# Side chains at the interface of a minibinder and a DUF559 protein

The target was a DUF559 domain-containing protein: MTKIYARKDRKIIRNKLRQNMTKSETVFWKYAKRKNLGYLFRRQYSIGKYIVDFYCPALKLIIEIDGITHLDEDVYNNDVIRQKYLENLGHKILRFKSEEILLNLHAVLENLSIYLKEREKQLQTSASPLPSLRRSGTSS

The starting design was a helical minibinder of 65 residues: NKIQMAAFEVEDLINYLFDNYGVNLDEILERLYAIEDEGDEESLEELESLIEELKSLVEAYDAAQ

Predicted structure:
């Protein structure tokens, strides 16, 4: 039990992010939660040292809703490092602007639904030849 | 509020089990989000019971490591 709470500062950060979701994140979450898009998304999810806005583990898919105000030079450089780290772990990152979510949500969700199905198909094709389950000690 | 904070703890426990042990608790996560939307006193009791169960599961997996 103590292992899960060893990083108290990170738990505090996650909780603050969850309590203070932006308007666009809140709008998106209403339509993503509870498998409304056909896949289960998690919010403010930790991958390594980073916290992502929304994450679908089944698709290794990260969705980020970006506002322009966080793009100063230091934030931008750290974001490039963060994106490369997450992509090197095999995650796909989709980024939406807050305006797209707030002003054009139907189109975003329609296009996203198509993408999610294609992503699932892509991952099944890439992983196919052996059991997906990784059980140590029993395979040759 | 108390329901929201309890829901956050359930999310953290579910994510911990998935991240560290590959345990898939998606059905519980779906139930969690439904409970959060309801927001009544019975919801808090359900979340607190779920926290206890998930903590026990974490302890079992950690000990088996």
């Amino acid at each position: 039990m103590t292992k899960i709470y060893a990083r108290k500062d990170r738990k505090i950060i996650r909780n603050k992010l969850r309590q203070n979701m932006t308007k666009s994140e809140t709008v998106f979450w209403k339509y993503a939660k509870r498998k409304n898009l056909g896949y289960l998304f998690r919010r403010q999810y930790s991958i390594g040292k980073y916290i992502v806005d929304f994450y679908c583990p089944a698709l290794k898919l990260i969705i980020e809703i970006d506002g322009i105000t966080h793009l100063d030079e230091d934030v931008y450089n750290n974001d490039v490092i963060r994106q490369k780290y997450l992509e090197n772990l095999g995650h796909k990152i989709l980024r939406f602007k807050s305006e797209e979510i707030l002003l054009n949500l139907h189109a975003v969700l329609e296009n996203l639904s198509i993408y999610l199905k294609e992503r699932e198909k892509q991952l099944q094709t890439s992983a196919s030849p052996l059991p997906s389950l990784r059980r140590s000690g029993t395979s040759s | 509020n108390k329901i929201q904070m309890a829901a956050f703890e359930v999310e953290d426990l579910i994510n911990y089990l998935f991240d560290n042990y590959g345990v898939n608790l998606d059905e519980i996560l779906e139930r969690l989000y439904a409970i959060e939307d309801e927001g009544d006193e019975e919801s808090l009791e359900e979340l607190e019971s779920l926290i206890e169960e998930l903590k026990s599961l974490v302890e079992a997996y950690d000990a088996a490591q």

Structures and outcomes alike were computed: a prediction, not an assay, decided each comparison.

Two binder helices faced a positively charged surface. On helix 1, E11 formed salt bridges with target R18 and R43, and D12 with target R14 and R18. On helix 2, D26, E30, E36 and D37 paired with target arginines and lysines, while L29 and Y33 lay against target L40 and W29, respectively. Residues belong to the binder unless marked as the target's.

## 1. Y33->M

Y33, on helix 2, rested against target W29 and R34. The binder was modified through Y33->M, and its predicted affinity fell. The mutant could not be placed reliably on the target, and the starting design remained the current lead. A flexible methionine was probably a poor replacement for a flat ring beside tryptophan and arginine.

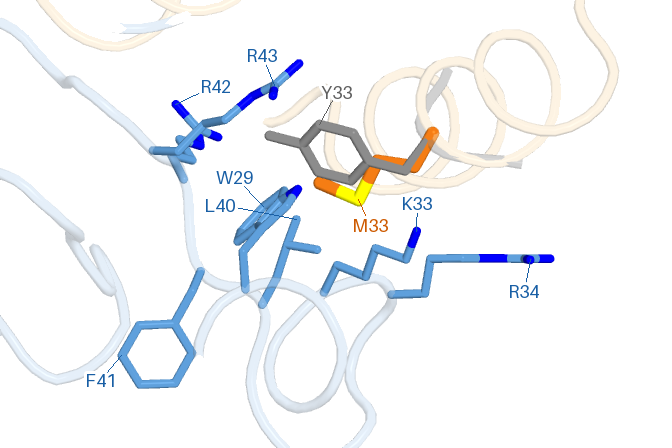
Y33->M near target W29 and R34, with the old side chain gray, the new one orange and target residues blue. Here and below, any dashes link polar atoms that lie close in one sampled model; a bond that most other predictions lack is treated as absent in the text.

## 2. E30->I

E30, on helix 2, touched target K35 and formed a salt bridge with it. Introducing E30->I raised predicted binding, and this mutant became the current lead. I30 contacted target R34, K35 and L40. Covering the leucine and the hydrocarbon stems of the basic residues apparently outweighed the lost charge pair.

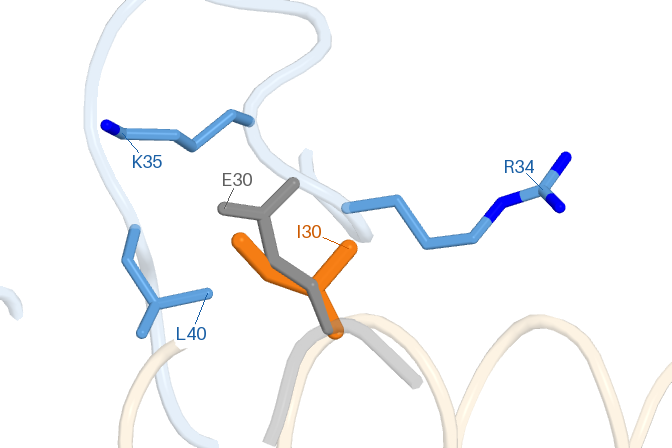
E30->I beside target R34, K35 and L40.

## 3. A34->P

A34, on helix 2, touched target R34. With A34->P, modelled binding deteriorated versus the current lead. No dependable binding position emerged. Proline lacks the backbone hydrogen needed for helical hydrogen bonding, so it may have distorted this stretch.

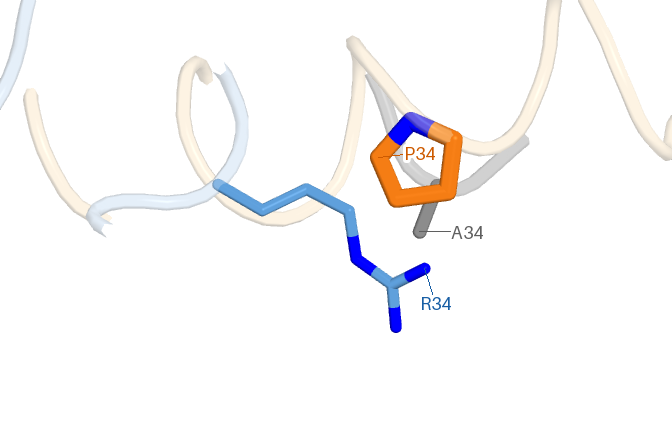
A34->P beside target R34.

## 4. D26->G

D26, on helix 2, lay against target L40 and paired with target R42. The predicted affinity of the D26->G mutant came out far behind the current lead's. Its placement was uncertain, but glycine removed the charge and tends to destabilize helices, and either could have contributed.

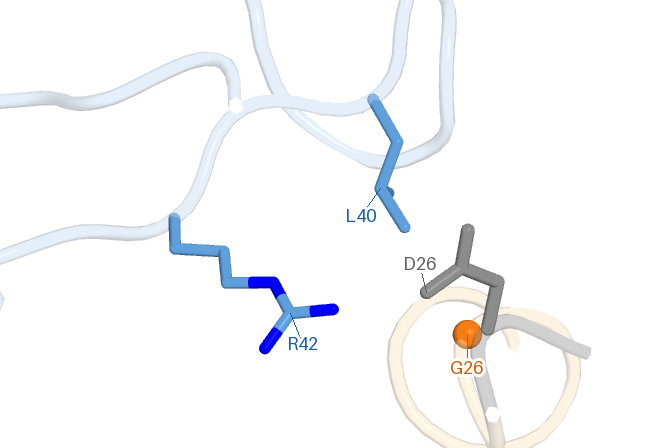
D26->G, laid onto the earlier design's pose, with target L40 and R42.

## 5. Y33->I

The ring of Y33 still met target W29 and R34. Engineered into the current lead, Y33->I greatly loosened predicted binding. The complex was too uncertain for contacts to be read. Together with the methionine result, this suggested that hydrophobicity alone could not replace tyrosine.

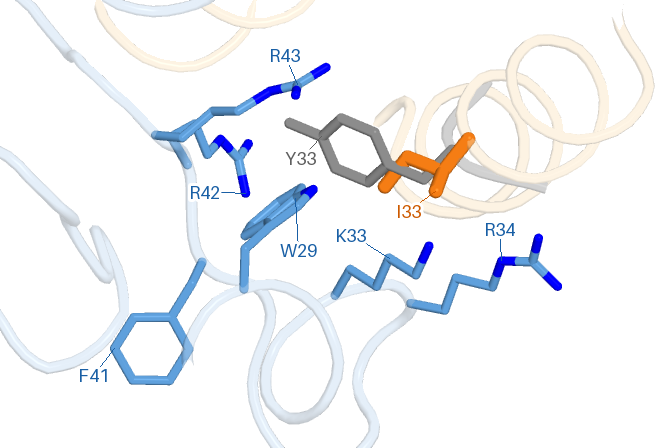
Y33->I near target W29, K33 and R34.

## 6. I30->T/E36->R

I30 touched target R34, K35 and L40, while E36, further along helix 2, paired with target R43. The binder was altered through I30->T/E36->R, and its computed affinity fell steeply. No reliable arrangement was found. Threonine offered less nonpolar surface and arginine may have repelled target R43, but their effects could not be separated.

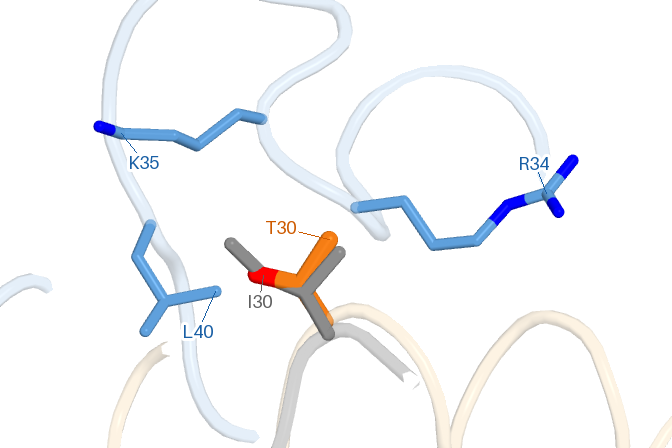
I30->T, laid onto the earlier design's pose, with target R34, K35 and L40.

## 7. N15->D

Binder N15, on helix 1, hydrogen-bonded to target R42 and leaned on target Y45. Introducing N15->D lowered predicted binding. D15 kept the tyrosine contact and formed a salt bridge with target R42, but F18 lost touch with that arginine, and A34 with target R34. The new charge pair may not have repaid the disturbed packing and the cost of stripping water from a carboxylate.

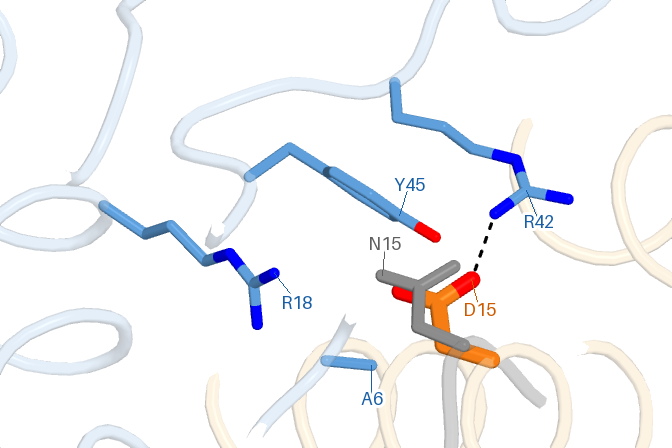
N15->D near target R18, R42 and Y45.

## 8. E36->S

E36 formed a salt bridge with target R43. With E36->S, computed binding weakened relative to the current lead. The mutant's position on the target was unresolved. Short, neutral serine presumably could not stand in for a long acidic side chain.

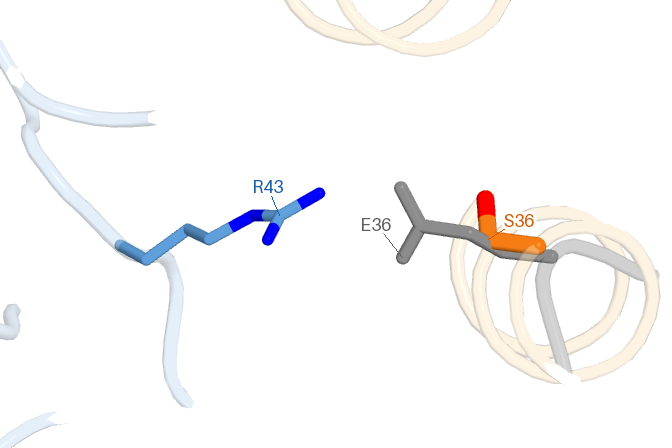
E36->S beside target R43.

## 9. N15->D/I30->E

Binder N15 contacted target R42 and Y45, and I30 covered target R34, K35 and L40. Set against the current lead, N15->D/I30->E came out behind in predicted affinity. No trustworthy complex emerged, but the result agreed with the separate comparisons, which had favored asparagine at 15 and isoleucine at 30.

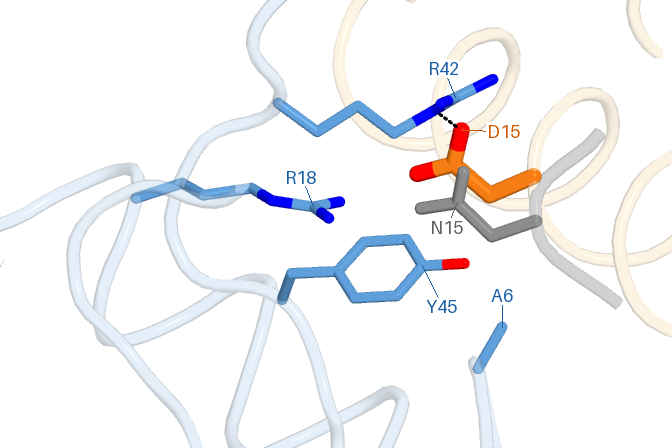
N15->D with target A6, R18, R42 and Y45.

## 10. D19->E/A34->W

D19, on helix 1, hydrogen-bonded to target Y45, and A34 touched target R34. Built into the current lead, D19->E/A34->W tightened predicted binding, and both substitutions were carried forward. E19 formed a salt bridge with target R10, and W34 lay against target R34. Elsewhere, E11 gained packing against target R18, while Y16 lost contact with target I4. Glutamate's longer reach or tryptophan's broader surface could have helped.

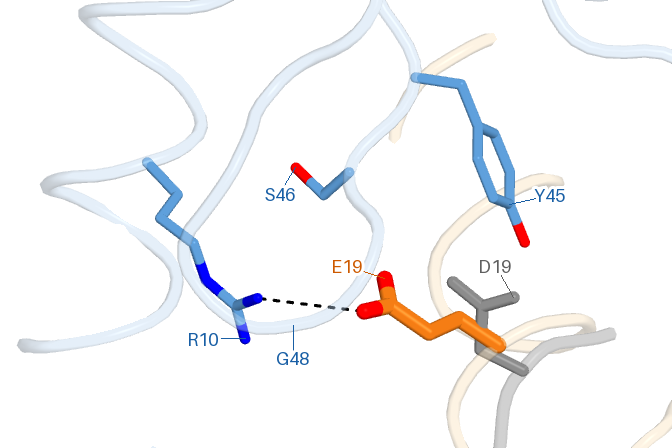
D19->E near target R10, Y45 and S46.

## 11. W34->A

W34 rested on target R34. The alanine was restored through W34->A, with E19 left in place, and predicted affinity fell. A34 still touched the same arginine. This isolated a contribution from tryptophan, which was kept; its ring probably covered more of the arginine than a methyl group could.

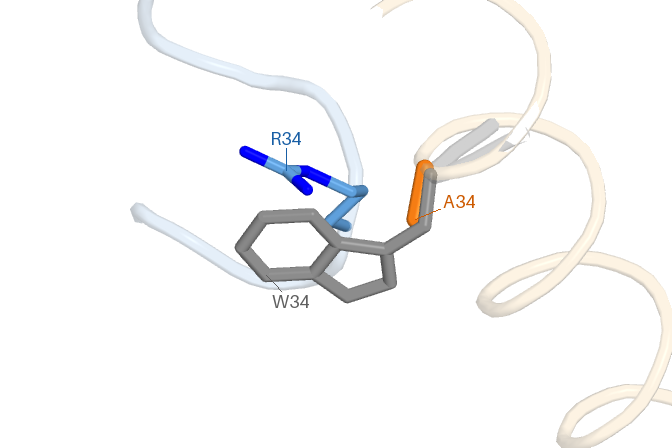
W34->A beside target R34.

## 12. A7->I

A7, on helix 1, had no consistent contact with the target. Introducing A7->I raised modelled binding, and the mutant became the current lead. I7 only grazed target R43, and E11 lost its packing against target R18. These contacts did not explain the gain.

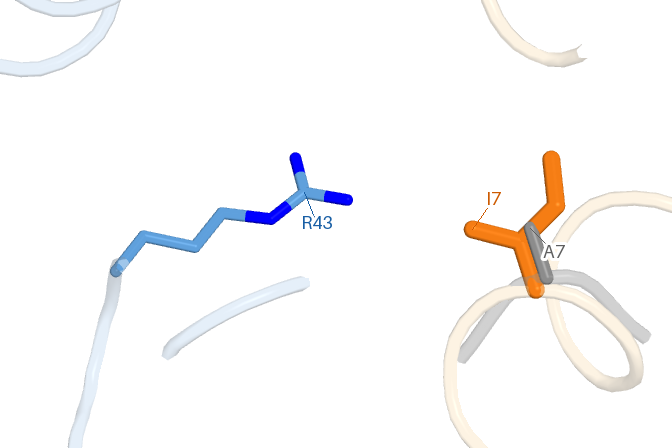
A7->I near target R43.

## 13. W34->A

With I7 present, W34 still lay against target R34. After W34->A, predicted binding deteriorated versus the current lead. A34 kept that contact and E11 regained packing against target R18, but this apparently did not compensate for the missing ring.

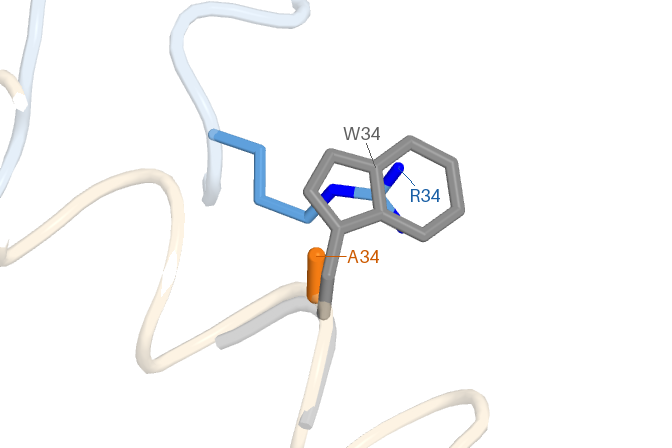
W34->A next to target R34.

## 14. F8->W/F18->L/N20->Q/L29->I

On helix 1, F8 touched target N15, R18 and Q19, F18 touched target R42 and P57, and N20 made no lasting contact. On helix 2, L29 met target L40 and R42. The predicted affinity of F8->W/F18->L/N20->Q/L29->I came out ahead, and all four substitutions joined the current lead.

W8 and I29 kept their predecessors' partners, L18 retained only target P57, and Q20 remained unengaged. E19 gained a hydrogen bond to target Y45. The larger ring or adjusted packing may have helped, but no single substitution could be credited.

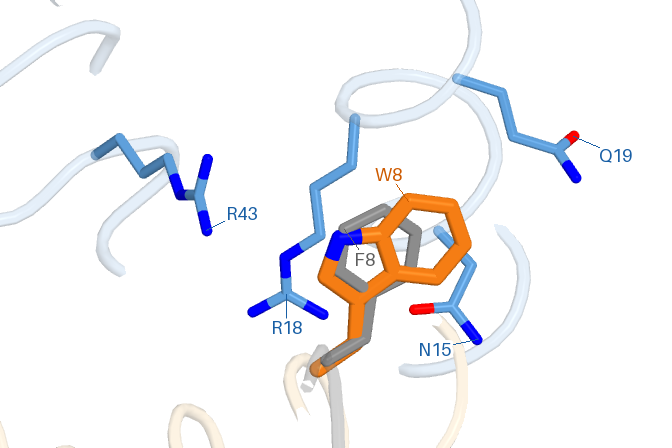
F8->W near target N15, R18 and Q19.

## 15. Y33->H

Y33 sat against target W29 and R34. Placed in the current lead, Y33->H sharply loosened predicted binding. H33 kept both partners, touched target K33 and hydrogen-bonded to the backbone of target R34. However, E11 lost packing against target R43, and I30 against target K35. Like methionine and isoleucine, histidine probably failed to reproduce the fit of tyrosine's broad ring, despite its added local contacts.

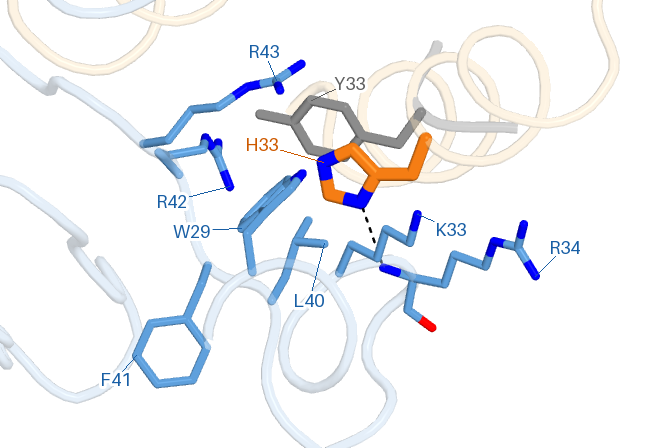
Y33->H near target W29, K33, R34 and R43.

## 16. L18->I/E36->D

L18 touched target P57, and E36 paired with target R43. The binder was changed through L18->I/E36->D, and its expected affinity dropped greatly. Its bound position was unclear. Isoleucine branches nearer the backbone and aspartate has less reach than glutamate, so either or both could have spoiled the fit.

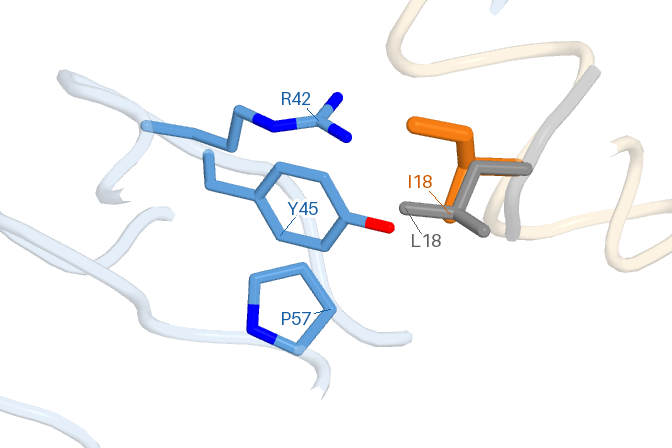
L18->I, laid onto the earlier design's pose, with target R42, Y45 and P57.

## 17. I29->M

I29 nestled against target L40 and R42. Introducing I29->M lowered predicted binding by a wide margin. M29 kept both partners, while E19 lost its packing against target Y45. Flexible methionine may have braced the helices less well than a branched side chain, though the contacts hardly explained so large a loss.

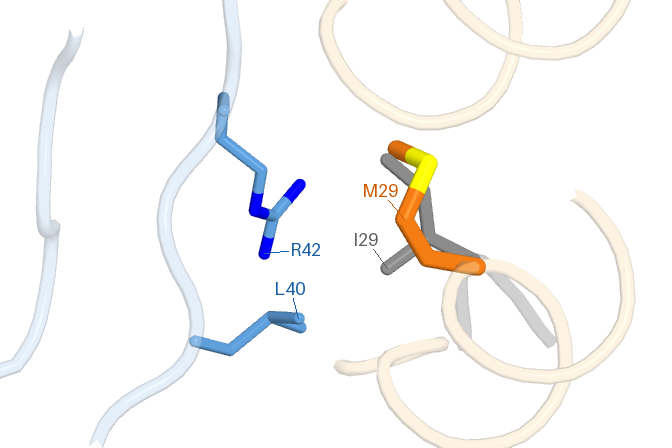
I29->M beside target L40 and R42.

## The final design and what the target wants

The best design was mutant 14, predicted to bind far better than the start, with a confidently modelled interface. It carried A7->I/F8->W/F18->L/D19->E/N20->Q/L29->I/E30->I/A34->W.

Its sequence was: NKIQMAIWEVEDLINYLLEQYGVNLDEIIIRLYWIEDEGDEESLEELESLIEELKSLVEAYDAAQ

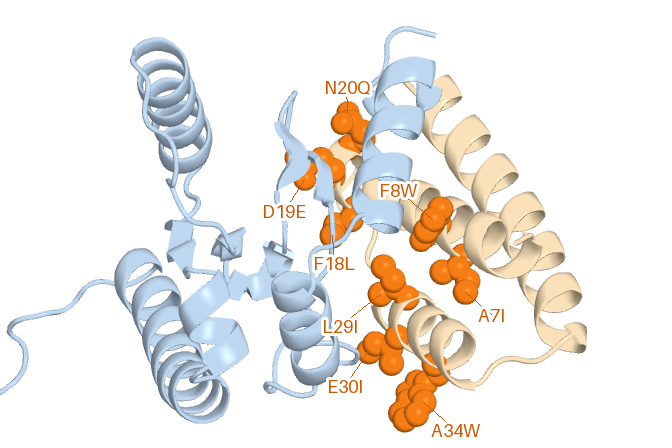
The final complex, with the target pale blue, the binder pale orange and side chains that differ from the start as orange spheres.

The predictions favored acids that reached the target's basic residues, notably D26 for target R42 and E36 for target R43. E9, E11, D12, D37 and, on helix 3, D62 also formed salt bridges, but were never varied. Charge pairing was not preferred everywhere: position 15 did better as neutral asparagine beside target R42 and Y45, and position 30 as isoleucine against target K35 and L40.

Large aromatic rings were favored around target W29 and R34, with tyrosine at 33 and tryptophan at 34. Position 29 suited a branched hydrophobic side chain against target L40 and R42. W8, L18 and E19 completed contacts along helix 1, although their individual benefits were not established, and I7 helped for unclear reasons.

The predictions argued against replacing Y33, shrinking W34, putting methionine at 29, removing the acids at 26 or 36, and placing glycine or proline at the tested sites in helix 2.